The starting design is a nanobody (VHH) modelled against a GAF domain-containing protein from Actinomycetota. It sits across a short helix of the target and the loop and strand that follow it.

Target sequence: MGSMSTESQPLTAALRDAALDALVGALREALDVGRCTLRLDRPGETFPVVHESRAPGVGTLIGETTVVLTGQPVVEAMLAGVPQVVQDDCATASDDPAFQRMLGVYGGMASQIVTAVRVDGELRGIVSLHQLGTARRWTAAETEAAARGAGLIGAVLAEAAR

Starting design: QVQLVESGGGLVQTGDSLRLSCAASGRTDDIFTSGWFRQAPGKERELVAAITRSGSLIYYADFAKGRFTISRDNAKNMLYLRMSSLKPEDTAVYYCAAHTRERRGGVVVYKRYWGQGTQVTVSS

The two are predicted to dock like this:
Amino acid sequence: MGSMSTESQPLTAALRDAALDALVGALREALDVGRCTLRLDRPGETFPVVHESRAPGVGTLIGETTVVLTGQPVVEAMLAGVPQVVQDDCATASDDPAFQRMLGVYGGMASQIVTAVRVDGELRGIVSLHQLGTARRWTAAETEAAARGAGLIGAVLAEAAR
Amino acid sequence: QVQLVESGGGLVQTGDSLRLSCAASGRTDDIFTSGWFRQAPGKERELVAAITRSGSLIYYADFAKGRFTISRDNAKNMLYLRMSSLKPEDTAVYYCAAHTRERRGGVVVYKRYWGQGTQVTVSS
């Protein structure tokens, strides 16, 4: 018992990252979408994509730098306390030019669910489910599943901060 | 750097309508999103509605959908909440909120400002 420790800082971070990867992957599979991203609050950056799950052939958003998140309507809504944004048809969801440009950069994103990850009321991350190609109508069960997934991610983040 | 003053609260009957107003002053150009929150006795403050500066995104909590309308008048620096079909469970203190993106020595700082609140009481 005392000789087996998982409490070293590098190992604890590895377990947290594996848990976040697994949750992001589980959300993508459960919602049957082409991409699921988790953006995390990091010093000196504006919510970079840190964890991502994608179907074969889907482009990555890790390291994408041409979409400026400051000024994106969905991100600003999350910063203002909005818990979830559900867009059945992204093409008509906003006429904001930055948003419209983002849809192209994101590989033809047609529908999305974006859910805030909050710990103690503070925005710590943003989890996004991307339906690519053809728009779809999200069900209440799907938006609830996304919200529960965000809650589990928040629990992992809260535990890691201990 | 932003001051918010709510008005328009009061005592009304179930089924009535009421319009809340919020006047913003100071560095209002820094505001990127405005919203209304409410807090009932013994409960946490909860988001009612939010609107981005451009109006490109509007959010309503489930209890507000179909009954409440958020709007803004940029020329007057006013934010509004029109509430219709009011119910006793809508009884709360309503707060105006403004969220700013501010530059301080080359660093962007996000802040939230609150008004003092206005009481809405809906009697049965």

Residues are numbered sequentially along each chain, without an antibody scheme. All structures and changes in binding are computational predictions, and none has been checked by measurement.

In CDR1, the binder's F32 lies against target E76 and L79, and T33 against A80. Framework L47 and CDR2 residues L57 and Y59 cover a nonpolar patch formed by target V74, A77, V82, P83 and V85. In CDR3, H99 hydrogen-bonds to the backbone of target A80, Y110 meets L79, and R101 touches T70 and forms a salt bridge with E76. Each round edits the binder and is compared with the incumbent, the best design so far.

Round 1 enters Y to V at position 59 and H to Q at position 99; relative to the incumbent, predicted binding deteriorates sharply. No reliable pose emerges, so the new contacts are unknown. Valine may cover target V82 and P83 less well than the tyrosine ring, but the edits cannot be separated.

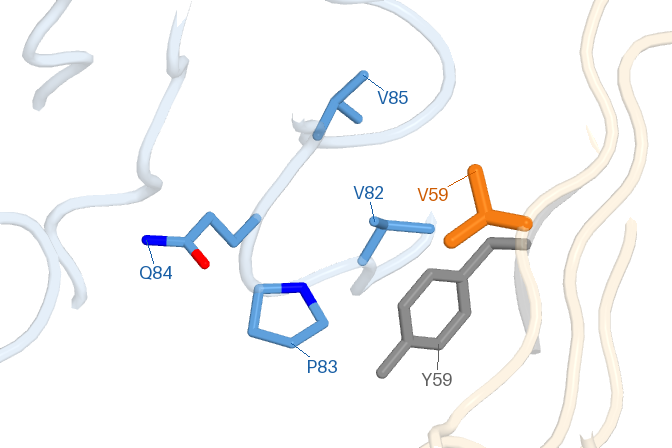
Y to V at position 59 near target V82, P83 and V85, with the old side chain gray, the new one orange and target residues blue. Only one of the repeated predictions is pictured each time, with dashes for its possible hydrogen bonds; the description keeps to bonds found in a majority of the models.

Round 2, with T to V at position 52 and L to I at position 57, is predicted to be tighter than the incumbent. Binder T52 only grazed target P73, whereas V52 rests against A77. I57 keeps target V74 and V85 and exchanges A77 for P73. Together they plausibly fit this nonpolar surface better, and both are carried forward.

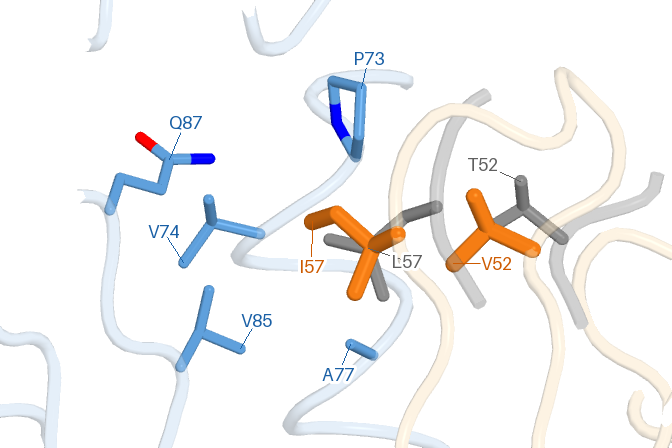
T to V at position 52 and L to I at position 57, with target P73, V74, A77 and V85.

In round 3, T to V at position 33 and R to W at position 53 leave the modelled hold looser. Binder V33 meets target A80 as threonine did, and position 53 has no lasting contact before or after. Binder R101 leaves target T70, but the local contacts do not explain the decline.

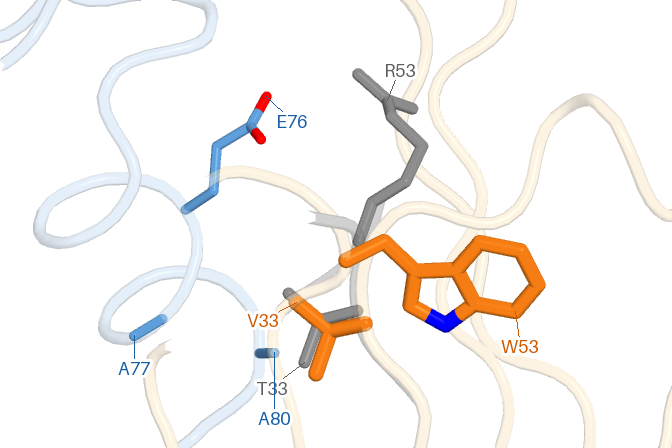
T to V at position 33 and R to W at position 53, with target E76, A77 and A80.

After V to S at position 52 and S to L at position 56 in round 4, the binder is expected to hold more loosely than the incumbent. The small, polar S52 gives up target A77, while L56 touches target S94 as serine did. Binder Y110 gains a hydrogen bond to target E76 and R101 leaves T70. Reduced nonpolar contact may contribute.

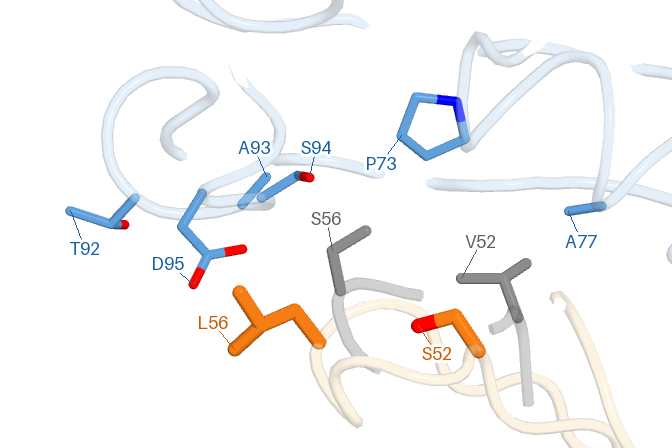
V to S at position 52 and S to L at position 56, with target P73, A77 and S94.

With F to S at position 32 and I to N at position 57 in round 5, computed binding goes down steeply. Binder S32 loses target L79 and only brushes E76. N57 abandons target P73, V74 and V85 to hydrogen-bond with S94, and binder Y59 shifts from P83 toward A77 and V85. The new polar bond appears to be poor compensation for the lost hydrophobic packing.

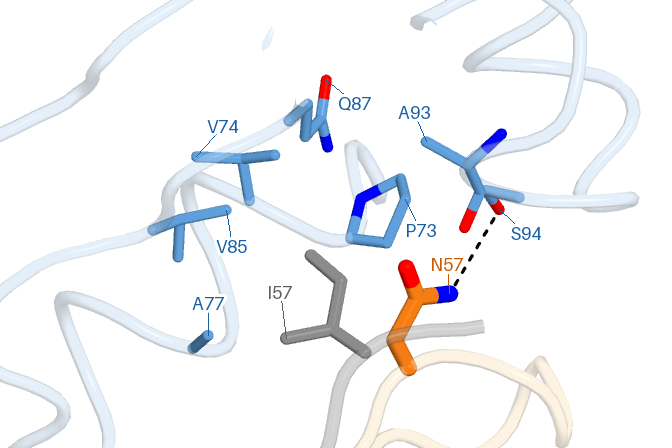
I to N at position 57, with target P73, V74, V85 and S94.

Predicted binding after round 6, F to W at position 32 and I to M at position 57, is much weaker. The variant cannot be placed with confidence. Both side chains remain hydrophobic, which suggests that shape also matters at one or both sites.

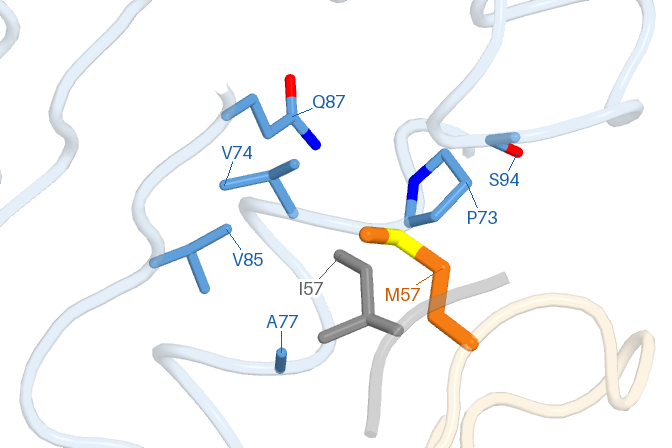
I to M at position 57, with target P73, V74, A77 and V85.

Round 7 enters F to Y at position 32 and I to F at position 57; modelled binding deteriorates. Binder Y32 keeps target E76 but loses L79. F57 retains target V85 and moves from P73 and V74 to A77 and V82, while binder V52 loses A77. The ring may be displacing its neighbour.

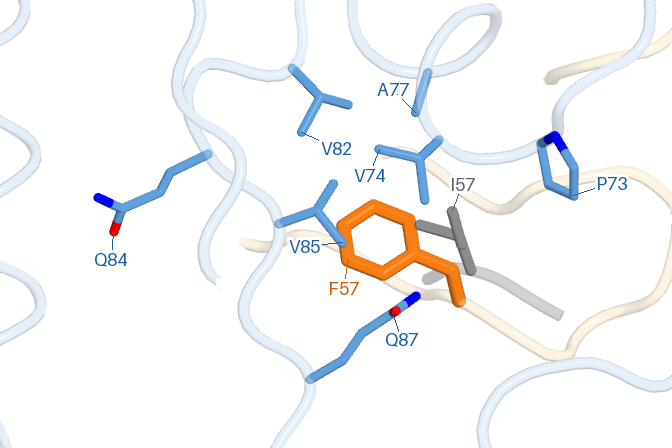
I to F at position 57, with target P73, V74, A77, V82 and V85.

Round 8, with F to V at position 32 and S to D at position 56, is predicted to be tighter than the incumbent. Binder D56 keeps serine's contact with target S94 and adds hydrogen bonds to S94 and the D95 backbone, as suits a carboxylate facing a loop. V32 touches target E76 but no longer L79. Binder R101 leaves target T70, while Y110 now hydrogen-bonds to E76 and the G71 backbone, perhaps using room freed by the phenylalanine. Neither edit is isolated, and both are carried forward.

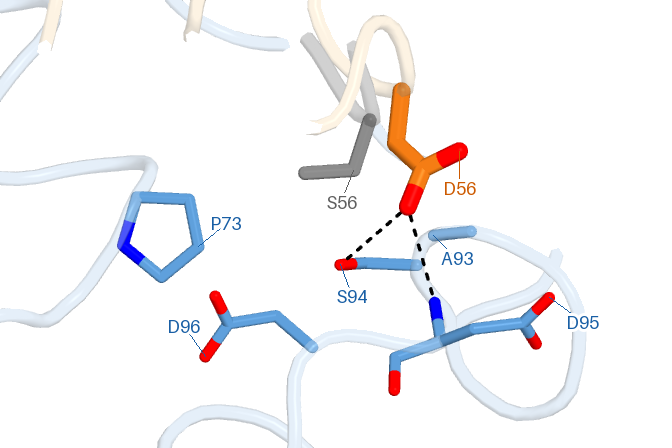
S to D at position 56, with target A93, S94, D95 and D96.

In round 9, D to E at position 56 and V to G at position 108 leave the computed hold far looser. The longer E56 still bonds to target S94 but misses the D95 backbone, and G108 loses valine's contact with target T70. Binder R101 returns to T70 but loses its salt bridge to target E76, and Y110 loses its hydrogen bonds. Glycine may unsettle CDR3 as a whole.

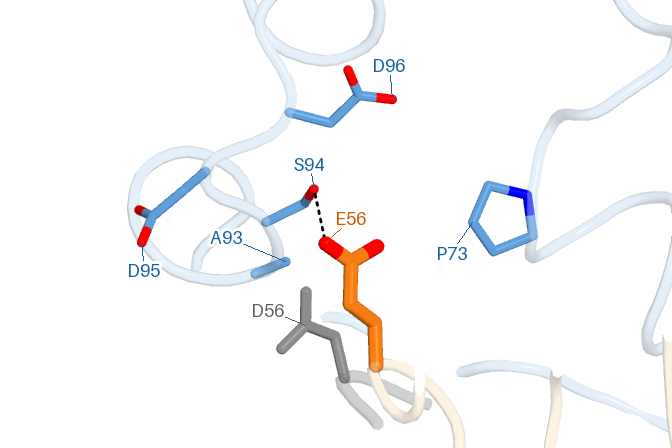
D to E at position 56, with target S94, D95 and D96.

After D to E at position 56 and I to T at position 57 in round 10, the binder is expected to hold far more loosely. No dependable pose is found. Threonine is branched like isoleucine but offers less nonpolar surface to target P73, V74 and V85, and glutamate may also contribute.

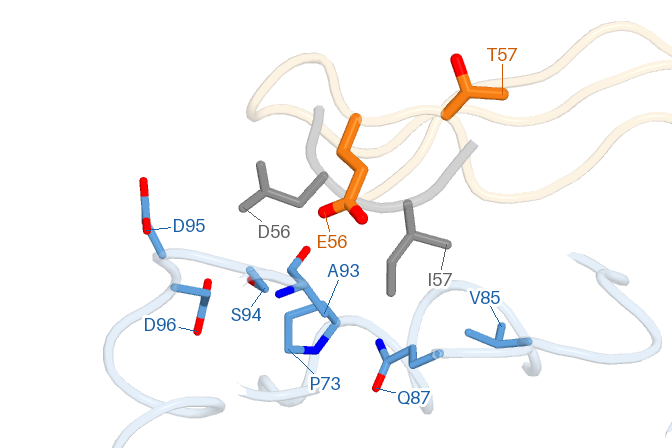
D to E at position 56 and I to T at position 57, laid onto the incumbent's pose, with target P73, V85, S94 and D95.

With D to P at position 56 and Y to L at position 110 in round 11, predicted binding drops substantially. Binder P56 lies against target A93 and S94 without aspartate's hydrogen bonds. L110 meets target L79 and A80 but lacks a hydroxyl for G71 and E76. Binder T33 also loses a bond to the target E76 backbone. The combined loss of polar contacts is a likely cause.

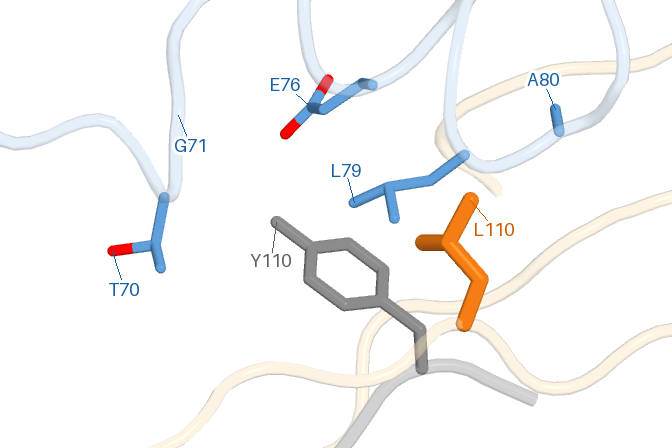
Y to L at position 110, with target G71, E76, L79 and A80.

Modelled binding after round 12, V to T at position 32 and R to I at position 112, is weaker. Binder T32 adds a hydrogen bond to target E76, but Y110 loses both E76 and G71, suggesting competition for the glutamate. Binder R112 only skimmed target A80, and I112 makes no stable contact.

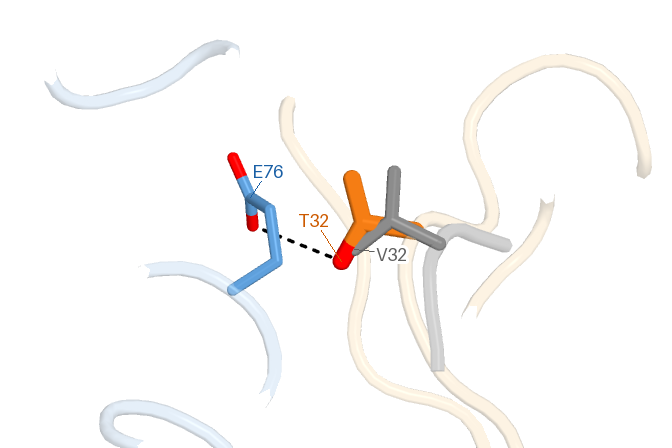
V to T at position 32, with target E76.

Round 13 enters Y to V at position 59 and H to V at position 99; computed binding deteriorates. Binder V59 keeps target V82 but loses P83, while V99 touches A80 as histidine does in the incumbent. Binder L47 moves onto target P83, V52 trades A77 for P73, and I57 loses V74. The smaller side chain at 59 may let this face slip.

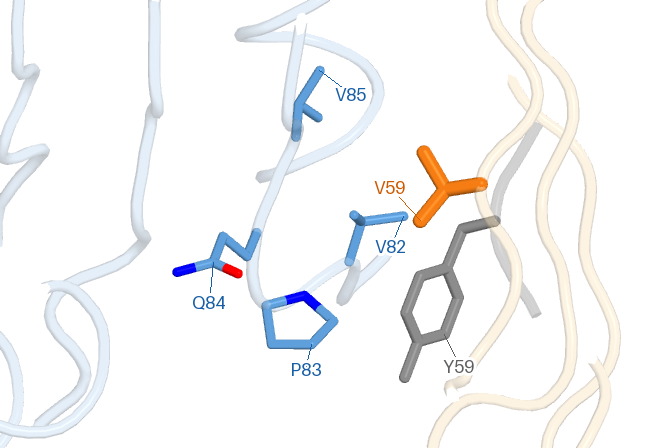
Y to V at position 59, with target V82, P83 and V85.

Round 14, with A to F at position 50 and Y to V at position 59, is predicted to be far looser than the incumbent. Binder A50 only grazed target V82, and the variant yields no trustworthy pose. A ring at 50 evidently does not make up for the one removed at 59, and it may crowd the interface.

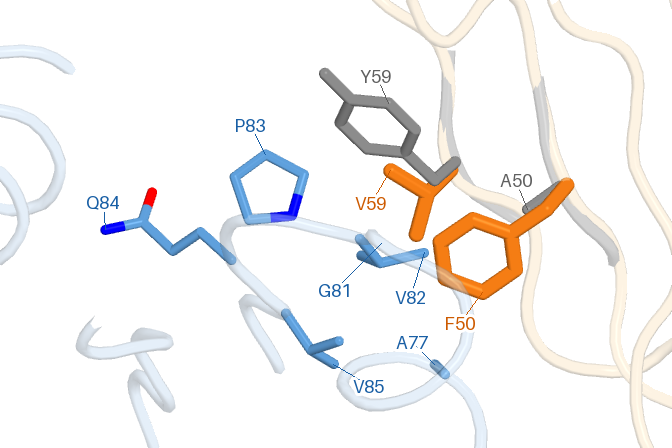
A to F at position 50 and Y to V at position 59, laid onto the incumbent's pose, with target A77, V82 and P83.

In round 15, T to V at position 33 and H to L at position 99 leave the modelled hold tighter. Binder V33 keeps target A80 and exchanges a hydrogen bond to the E76 backbone for packing against that residue. L99 extends histidine's contact with target A80 to E76 and L79. Binder R112 now lies against A80 and bonds to the L79 backbone, although V52 loses A77. Broader nonpolar coverage of the helix is a plausible cause. V33 also appeared in the weaker variant of round 3, so its value may depend on context. Both edits are carried forward.

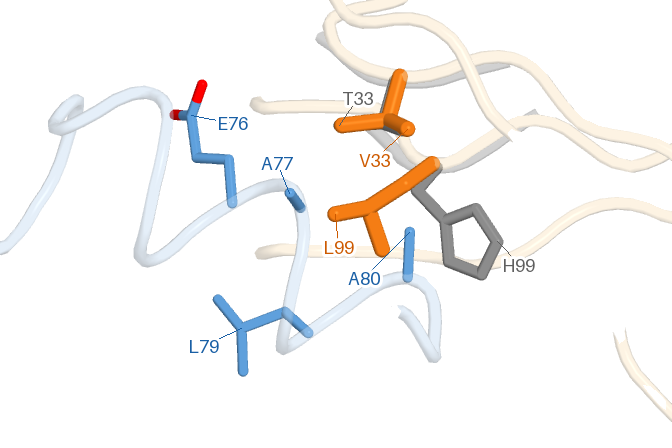
T to V at position 33 and H to L at position 99, with target E76, A77, L79 and A80.

After D to R at position 56 and R to I at position 112 in round 16, the binder is expected to hold more loosely. Binder R56 replaces aspartate's contacts with a salt bridge to target D95 and hydrogen bonds to the T92 and A93 backbone. I112 loses target A80 and the bond to L79. The new polar contacts may not offset the loss at the end of the helix.

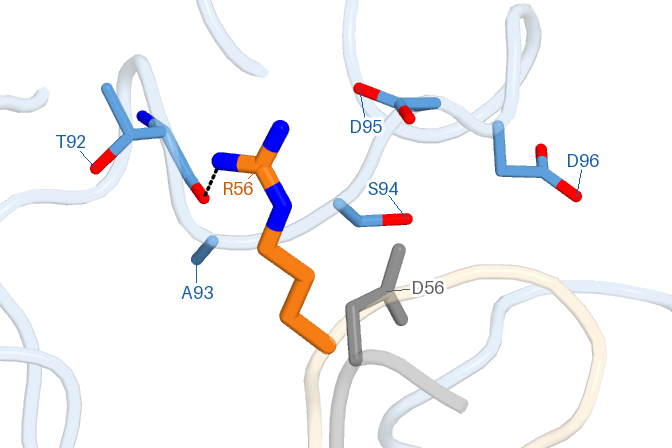
D to R at position 56, with target T92, A93, S94 and D95.

With D to S at position 56 and V to E at position 107 in round 17, computed binding stays about level, and the incumbent stands. Binder S56 touches target S94 without aspartate's hydrogen bonds, and position 107 stays clear of the target. Binder R112 gains a bond to the target A80 backbone. The bonds from D56 thus seem dispensable here, unless other changes compensate.

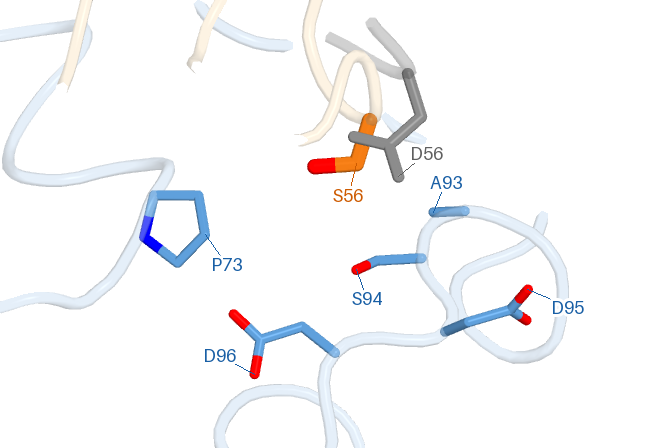
D to S at position 56, with target A93, S94 and D95.

Predicted binding after round 18, V to N at position 52 and D to S at position 56, is about the same, and neither edit is kept. Binder S56 again lacks the loop hydrogen bonds. V52 has only marginal contact with target P73 and A77 in this incumbent, and N52 just brushes P73. Binder I57 picks up A77, which may explain why a polar residue at 52 is tolerated here.

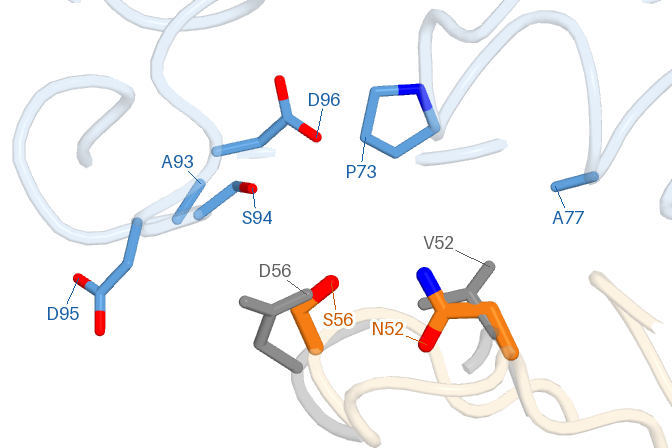
V to N at position 52 and D to S at position 56, with target P73, A77, S94 and D95.

The best design overall comes from round 15. It carries V32, V33, V52, D56, I57 and L99, has a confidently modelled interface, and is predicted to bind far better than the start.

Final design: QVQLVESGGGLVQTGDSLRLSCAASGRTDDIVVSGWFRQAPGKERELVAAIVRSGDIIYYADFAKGRFTISRDNAKNMLYLRMSSLKPEDTAVYYCAALTRERRGGVVVYKRYWGQGTQVTVSS

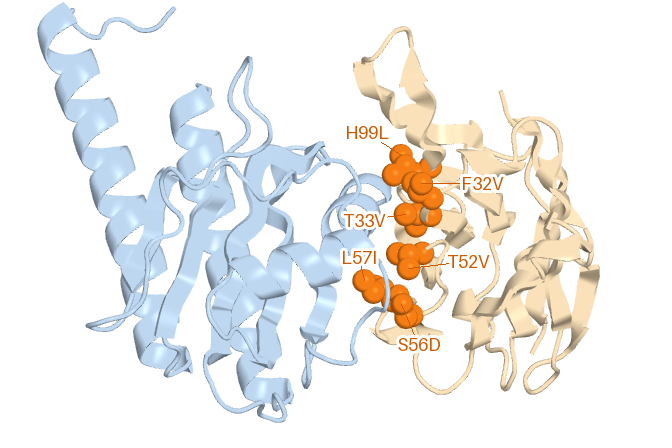
The final complex, with the target pale blue, the binder pale orange and the side chains that differ from the start as orange spheres.

The predictions favor close nonpolar coverage of the target's helix and the adjoining patch, although paired edits leave individual contributions uncertain. Binder position 57 is best served by isoleucine against target P73, V74 and V85, and position 59 by tyrosine across V82 and P83, beside L47. Valines at binder positions 32 and 33 and leucine at 99 suit the helix face of target E76, L79 and A80.

Around that core, the predictions favor keeping binder R101 and Y110 as polar partners for target E76, V108 against T70, and R112 at the L79 backbone. A short polar residue, aspartate or serine, suits binder position 56 beside target S94, and position 52 appears tolerant once the other edits are in place. The substitutions to avoid, each seen only in variants predicted to be weaker, include polar, aromatic or methionine side chains at 57, valine at 59, phenylalanine at 50, and glutamate, proline or bulky residues at 56. The same applies to tryptophan, tyrosine or small polar residues at 32, and to edits that strip CDR3 of its contacts at 108, 110 or 112.